Side-chain swaps in a nanobody directed at the ABTB1 BTB domain

The binder covers a surface of helices and adjoining loops on the BTB domain of human ankyrin repeat and BTB/POZ domain-containing protein 1 (ABTB1). Aliphatic and aromatic side chains make up much of this surface, with polar residues among them. All structures and binding outcomes described here are computed, and none is measured.

Target sequence: SDVVFVVHGKPFRVHRCVLGARSAYFANMLDTKWKGKSVVVLRHPLINPVAFGALLQYLYTGRLDIGV

Starting nanobody (VHH, 122 residues): QVQLVESGGGLVQAGASLRLSCAASGSYDDDDLRFMGWYRQAPGKQRELVAAIIVNYGIPNYADSVKGRFTISRDRAKNMVYLQMNSLKPEDTAVYYCNFLALGPYGDYDSWGQGTQVTVSS

Predicted complex (target, then binder):
């Protein structure tokens, strides 16, 4: 991994290229507000660890775990 | 700016079902991370998240108190989000507010509906 997202205190170790390839939002943010950062802290209530984990599953595999 | 129109609230008996609808209109950046969902507020309580969906990908999230009973879904073609509320309990009584949230590199934007009353009698 090359970046850590800390979401409501829970760390997620991820790769910039994976997030940016399938999400315009992450591509834009990694090129602007998060450019050069190795740690990104997310505090928004709707970006909680469960939602973020499901998003990452989708961005990495193209599939979503329906049980989340 | 996004405008929200809610519908589907009402008075029902415990155990019944209701379906809330929220229509979004207006403009937003397609590249933003976008959420739609419902919060609720009962008298004397703080507003709490009920369910939300990441509009970009259809990824749902639920409060523990409604898991297994409520289902959030989207219709991308109609810019609609639905909350199917099954097995309703008196404690689900509240004003339900639709919420739209867009997160982007140049700022965040949110919008709220005016609310729809859901009342569940025992």
């Amino acid at each position: 991994s090359d970046v850590v997202f800390v979401v409501h205190g829970k760390p997620f170790r991820v790769h910039r290229c994976v997030l940016g390839a399938r999400s315009a939002y992450f591509a834009n943010m990694l090129d602007t507000k998060w450019k050069g950062k190795s740690v990104v802290v997310l505090r928004h209530p709707l970006i909680n660890p469960v939602a973020f984990g499901a998003l990452l599953q989708y961005l990495y595999t193209g599939r979503l775990d329906i049980g989340v | 700016q996004v405008q929200l129109v809610e519908s589907g609230g009402g008075l029902v008996q415990a155990g019944a079902s209701l379906r809330l609808s929220c229509a979004a209109s207006g403009s937003y950046d397609d590249d933003d991370l976008r959420f739609m969902g419902w919060y609720r507020q009962a008298p004397g309580k703080q507003r709490e998240l009920v369910a939300a969906i990441i509009v970009n990908y259809g990824i749902p999230n639920y409060a523990d108190s409604v898991k297994g009973r409520f289902t959030i879904s989207r219709d991308r073609a109609k810019n609609m989000v639905y909350l199917q509320m099954n097995s309703l309990k008196p404690e689900d009584t509240a004003v339900y507010y639709c919420n739209f949230l867009a997160l982007g590199p140049y700022g965040d934007y949110d919008s709220w509906g005016q609310g729809t009353q859901v009342t569940v009698s025992s």

Numbering is sequential along each chain and follows no antibody scheme. Target residues are always marked as such, and all others belong to the binder. Each variant is made from, and compared with, the incumbent, meaning the best design so far.

1. I59D puts a carboxylate in place of a CDR2 isoleucine that rests against target A54, L55 and L64. Predicted affinity worsens sharply, and the starting design remains the incumbent. The variant cannot be placed with confidence, so its contacts are unknown. Burying a charge among nonpolar side chains is the likely penalty.

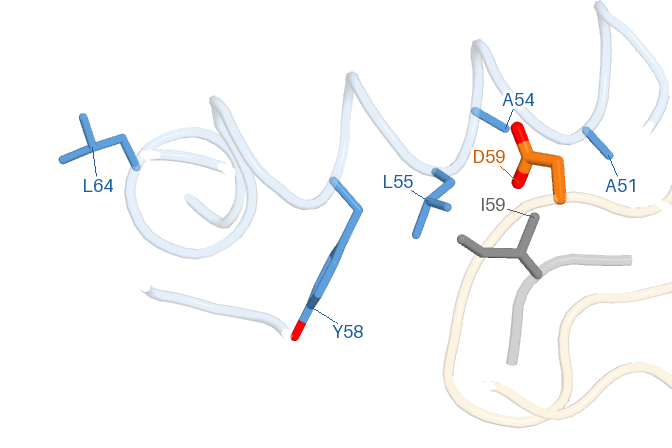
I59D near target A54, L55 and L64, with the old side chain gray, the new one orange and target residues blue. Only one of the repeated predictions is pictured each time, with dashes for its possible hydrogen bonds; the text counts only contacts that most of the models share.

2. I59T replaces the same isoleucine, beside target A54, L55 and L64, with threonine. The swap is predicted to be strongly affinity-reducing and is dropped. No reliable pose emerges. Threonine keeps the β-branch but is shorter and polar, which suggests that an uncharged, branched side chain is not enough here.

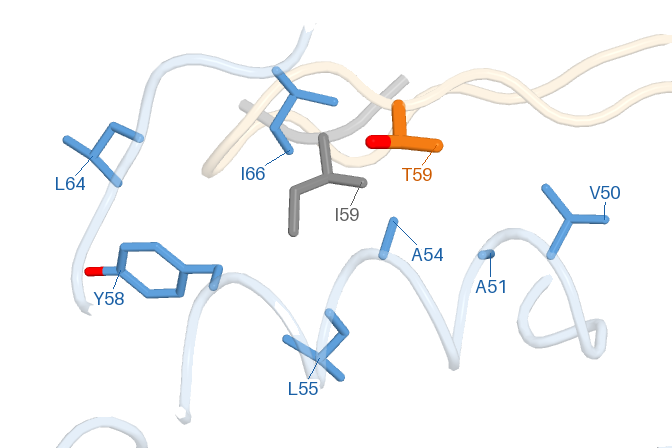
I59T with target A51, A54, L55 and L64.

3. Y57I removes a CDR2 tyrosine that hydrogen-bonds to target S23 and lies against target L55 and Y58. Modelled binding is about the same, and the incumbent stands. The pose shifts: I57 keeps target Y58, D31 loses target A24 and Y25, L33 moves from target Y25 to L55, and Y39 reaches target P45 and L46. These gains and losses may cancel.

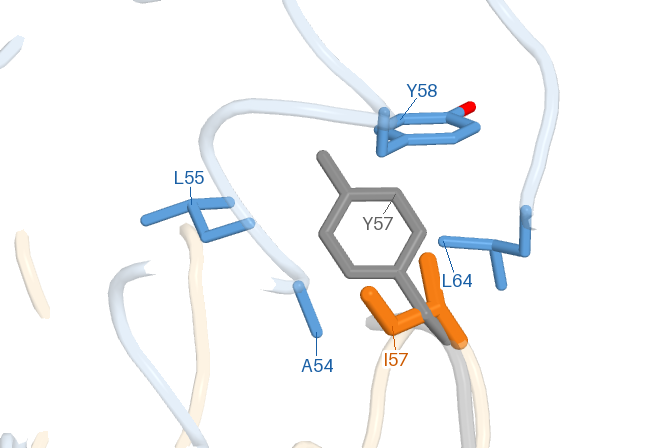
Y57I near target L55 and Y58, with the old binder laid onto the new pose.

4. G58K and I59L alter neighbours in CDR2, where G58 grazes target L64 and I59 contacts target A54, L55 and L64. Predicted affinity falls steeply, and neither is kept. K58 finds no lasting partner, L59 trades target A54 for Y58, and contacts rearrange elsewhere. Lost glycine flexibility or leucine's different shape could be responsible.

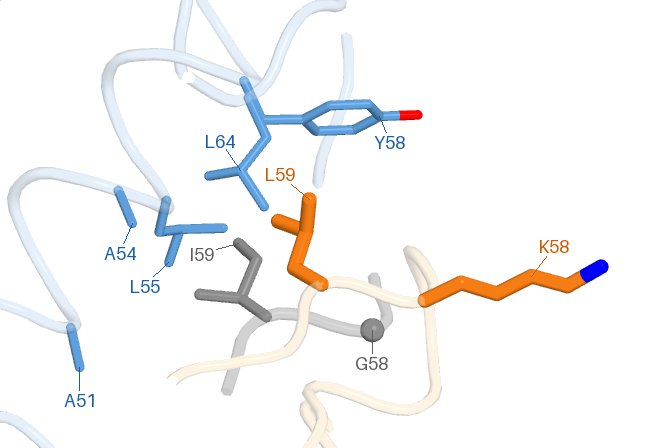
G58K and I59L with target A54, L55, Y58 and L64.

5. F35I, at a CDR1 ring lying on target L46 and I47, accompanies I59L, beside target A54, L55 and L64. The pair is computed to be affinity-reducing and is dropped. I35 keeps both partners, but L59 again loses target A54, and D31 loses its backbone hydrogen bond to target Y25. Leucine may fit less well than isoleucine, although its effect is not isolated.

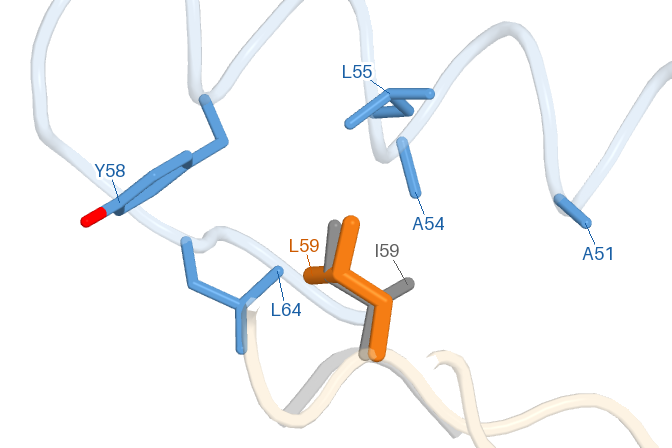
I59L with target A54, L55 and L64.

6. I54L changes a CDR2 residue with no stable target contact, and L101D changes a CDR3 leucine that touches target H44. The prediction is favorable, and this variant becomes the incumbent. L54 reaches target L55, and D101 hydrogen-bonds to target H44. In CDR1, D32 gains hydrogen bonds to target S23 and the backbone of target A24, while D31 disengages and Y57 loses its bond to target S23. A carboxylate plausibly suits the histidine, but neither swap can be credited alone.

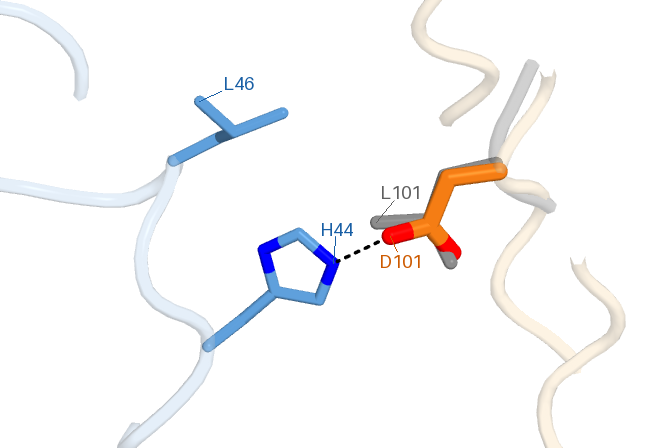
L101D beside target H44 and L46.

7. D101F removes the carboxylate bonded to target H44, while G107D replaces a CDR3 glycine that brushes target K33. Expected affinity worsens greatly, and both are discarded. F101 touches the histidine without a hydrogen bond, and D107 has no steady partner. D32 loses target S23 and A24, although Y57 gains bonds to target R22 and S23. The lost polar contacts may contribute, as may the replacement of glycine.

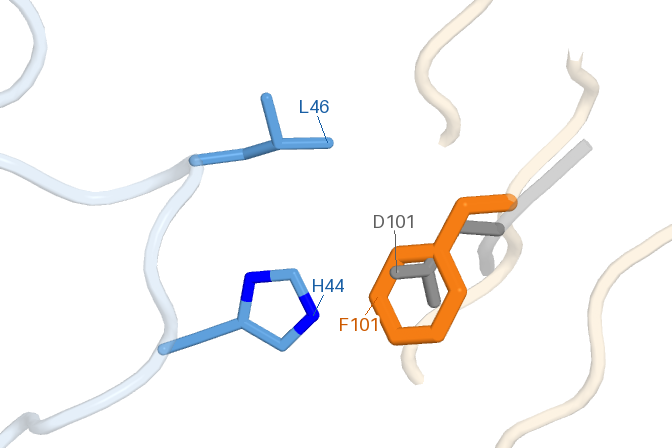
D101F beside target H44 and L46.

8. P105T replaces a CDR3 proline that touches target N28 and hydrogen-bonds through its backbone to target K33. The swap is predicted to be affinity-neutral and is not adopted. T105 contacts target N28 and M29, and Y57 reaches target L59. This added packing may offset the lost hydrogen bond.

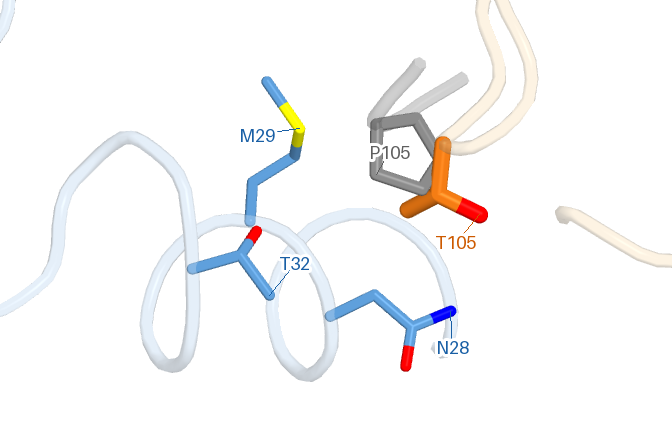
P105T with target N28, M29 and T32.

9. L33M lengthens a CDR1 side chain that sits against target Y25 and F26. The modelled effect on binding is favorable, and M33 joins the incumbent. Methionine touches target Y25, I47 and L55. Its flexible, unbranched chain probably spans nonpolar residues that leucine cannot reach all at once.

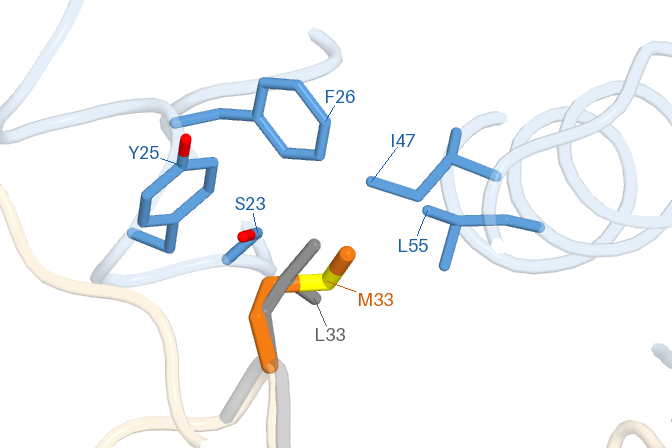
L33M among target Y25, F26, I47 and L55.

10. L54Y enlarges a residue now only skimming target L55, and I59V shortens one that contacts target A51, A54, L55 and L64. Predicted affinity drops markedly, so the incumbent stays. With no dependable pose, contacts cannot explain the result. Crowding by tyrosine and a gap left by valine are both possible.

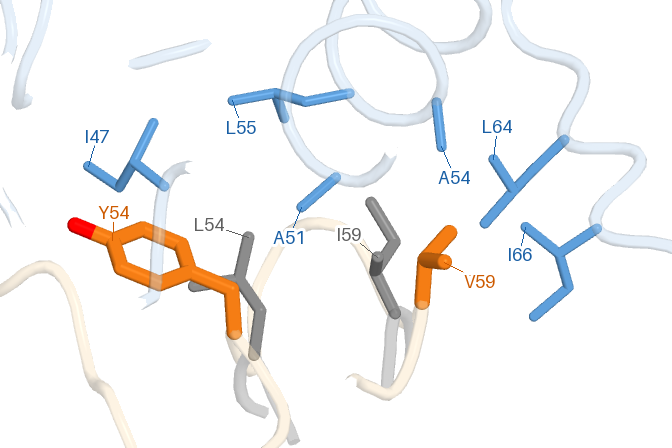
L54Y and I59V laid onto the earlier design's pose, with target A51, A54, L55 and L64.

11. D29S changes a CDR1 residue without a steady partner. Alongside it, N61T changes a CDR2 asparagine that touches target L46 and hydrogen-bonds to that residue's backbone and to target N48. The pair is computed to be affinity-enhancing, and both are carried forward. S29 remains unengaged, and T61 keeps only the bond to target N48, so the contacts do not account for the gain.

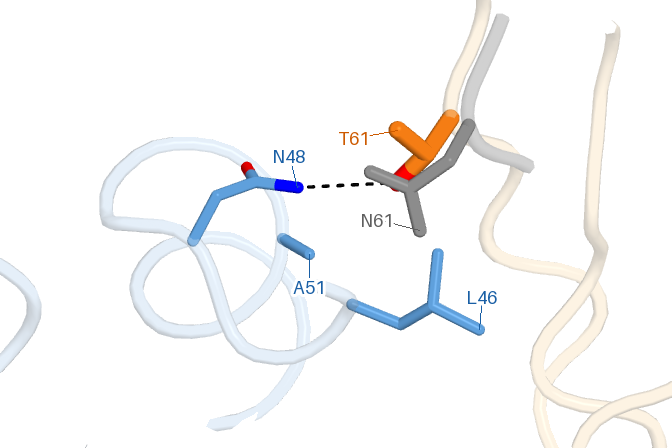
N61T with target L46, N48 and A51.

12. L54I and D101L restore two starting residues, at positions currently touching target L55 and hydrogen-bonding to target H44, respectively. No clear effect on binding is predicted, and the incumbent is retained. I54 contacts target A51 and L55, L101 contacts target H44 and I47, and T61 and N99 add packing, while D32 loses target S23 and A24. In this background, nonpolar contacts apparently can substitute for the hydrogen bonds.

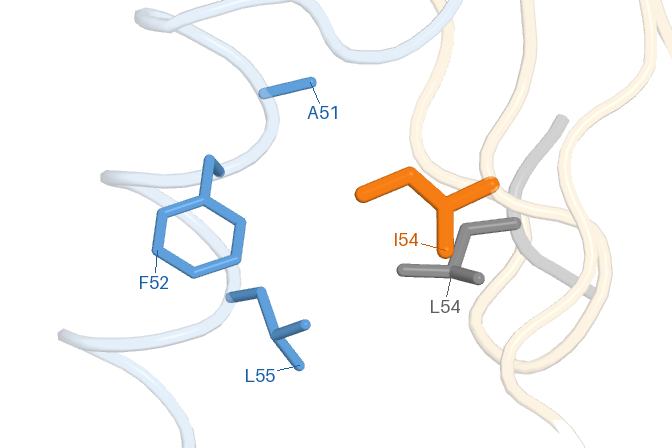
L54I with target A51, F52 and L55.

13. D32I replaces the CDR1 aspartate that hydrogen-bonds to target S23 and the backbone of target A24 and Y25. Predicted affinity worsens severely, and the swap is rejected. I32 only grazes target Y25, and T61 loses its bond to target N48, although D31 engages target A24 and N28. Aspartate probably caps exposed backbone amides near the start of a helix, a polar setting ill suited to isoleucine.

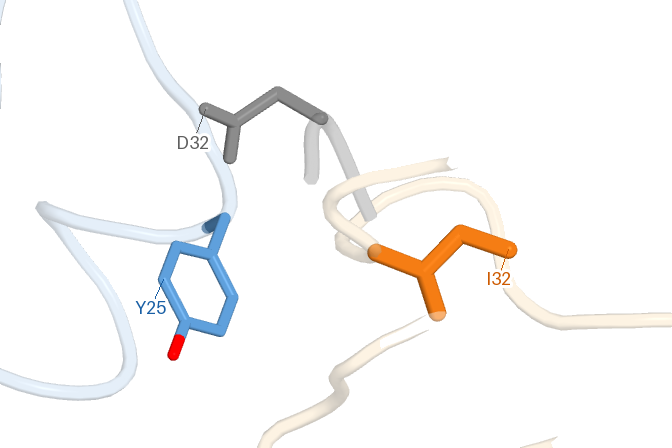
D32I beside target Y25, with the old binder laid onto the new pose.

14. D101L removes the hydrogen-bonding partner of target H44, and G107D alters a glycine now without stable target contact. The combination is modelled as affinity-reducing and is not kept. L101 touches target H44 and I47, D107 stays unengaged, and D32 loses target S23 and A24. Because variant 12 tolerates D101L, G107D may be the liability, but that variant also carries L54I.

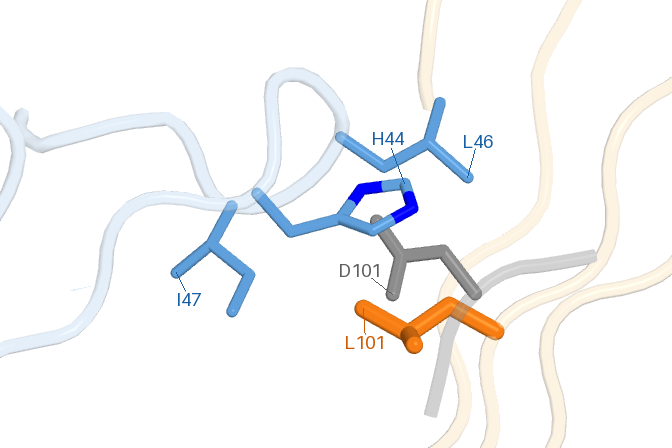
D101L with target H44, L46 and I47, with the old binder laid onto the new pose.

15. D32W replaces the aspartate bonded to target S23, A24 and Y25, and G104T replaces a CDR3 glycine lightly touching target Y25 and M29. The prediction is unfavorable, and both are dropped. W32 makes no lasting contact, and T104 just brushes target Y25. M33 loses target I47 and L55, and T61 loses its bond to target N48. Given variant 13, removal of the aspartate is a likely contributor.

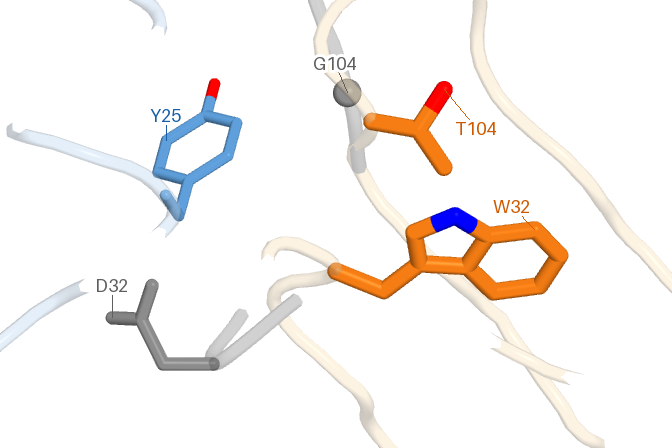
D32W and G104T near target Y25, with the old binder laid onto the new pose.

16. I59S shrinks the residue now nestled among target A51, A54, L55, L64 and I66, while T61D adds charge at the partner of target N48. Computed affinity declines steeply, leaving the incumbent unchanged. The binding pose is uncertain. The result resembles those of I59D and I59T, pointing to lost nonpolar packing, though T61D may contribute.

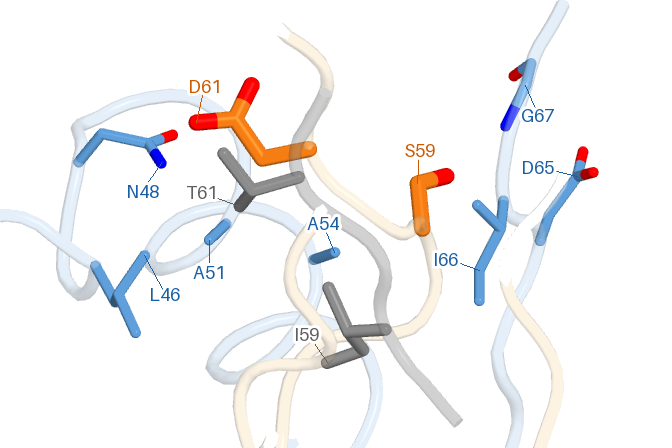
I59S and T61D laid onto the earlier design's pose, with target N48, A51, A54 and I66.

17. F35Y adds a hydroxyl to the ring against target H44, L46 and I47, and L103T shortens a CDR3 leucine against target Y25 and H44. The pair is predicted to be strongly affinity-reducing and is discarded. No trustworthy pose is obtained. Each swap brings a hydroxyl into a packed region, and either could be costly to bury.

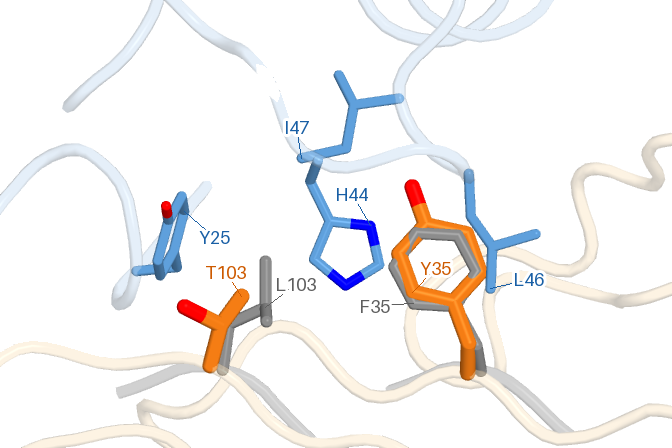
F35Y and L103T with target Y25, H44, L46 and I47.

18. Y109S and D110E change two CDR3 residues that lack persistent target contacts. Essentially no effect on binding is predicted, and neither is adopted. Both new residues stay off the interface, which probably explains the tolerance, although P60 loses its contact with target I66.

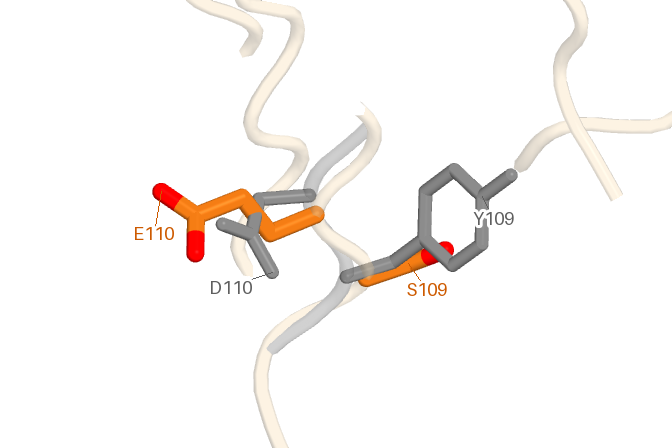
Y109S and D110E, with no target residue close enough to be drawn.

19. G104S adds a small side chain where glycine skims target Y25 and M29. Predicted affinity is roughly maintained, and the incumbent stands. S104 grazes target Y25, and P105 picks up target M29. This peripheral position seems to have room for serine but to gain little from it.

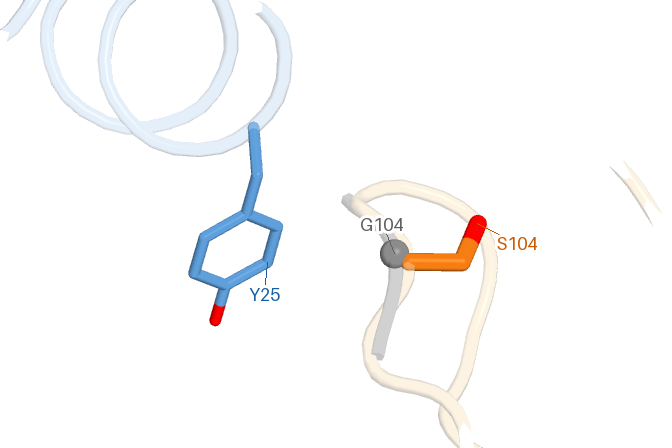
G104S beside target Y25.

The best design overall is variant 11, which carries D29S, L33M, I54L, N61T and L101D. It is predicted to bind far better than the starting nanobody, and its interface is modelled with confidence.

Final sequence: QVQLVESGGGLVQAGASLRLSCAASGSYSDDDMRFMGWYRQAPGKQRELVAAILVNYGIPTYADSVKGRFTISRDRAKNMVYLQMNSLKPEDTAVYYCNFDALGPYGDYDSWGQGTQVTVSS

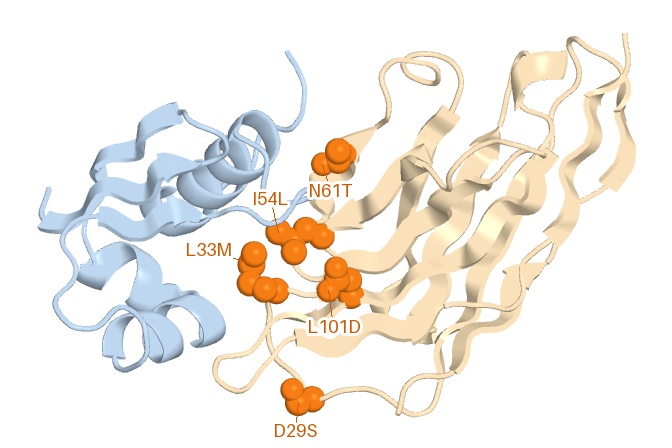
The final complex, with the target pale blue, the binder pale orange and side chains that differ from the start as orange spheres.

The predictions favor a nonpolar core bordered by hydrogen bonds. Isoleucine is preferred at binder position 59, against target A51, A54, L55, L64 and I66, and every variant that replaces it, alone or in a pair, fares worse. A flexible methionine at 33 links target Y25 and F26 with target I47 and L55. F35 and L103 supply hydrophobic bulk around target Y25, H44, L46 and I47, although neither is tested alone. Leucine or isoleucine serves at 54.

Among polar contacts, the predictions most clearly favor aspartate at 32, facing target S23 and the adjoining backbone, even though variant 12 loses some of its bonds without apparent cost. T61 pairs with target N48 and D101 with target H44, with leucine at 101 a comparable alternative alongside I54. Positions 57, 104, 105, 109 and 110 tolerate some change. The clearest things to avoid are polar or charged side chains at 59 and bulky hydrophobic ones at 32. On the weaker evidence of paired swaps, the predictions also disfavor G107D, G58K with I59L, L54Y with I59V, and F35Y with L103T.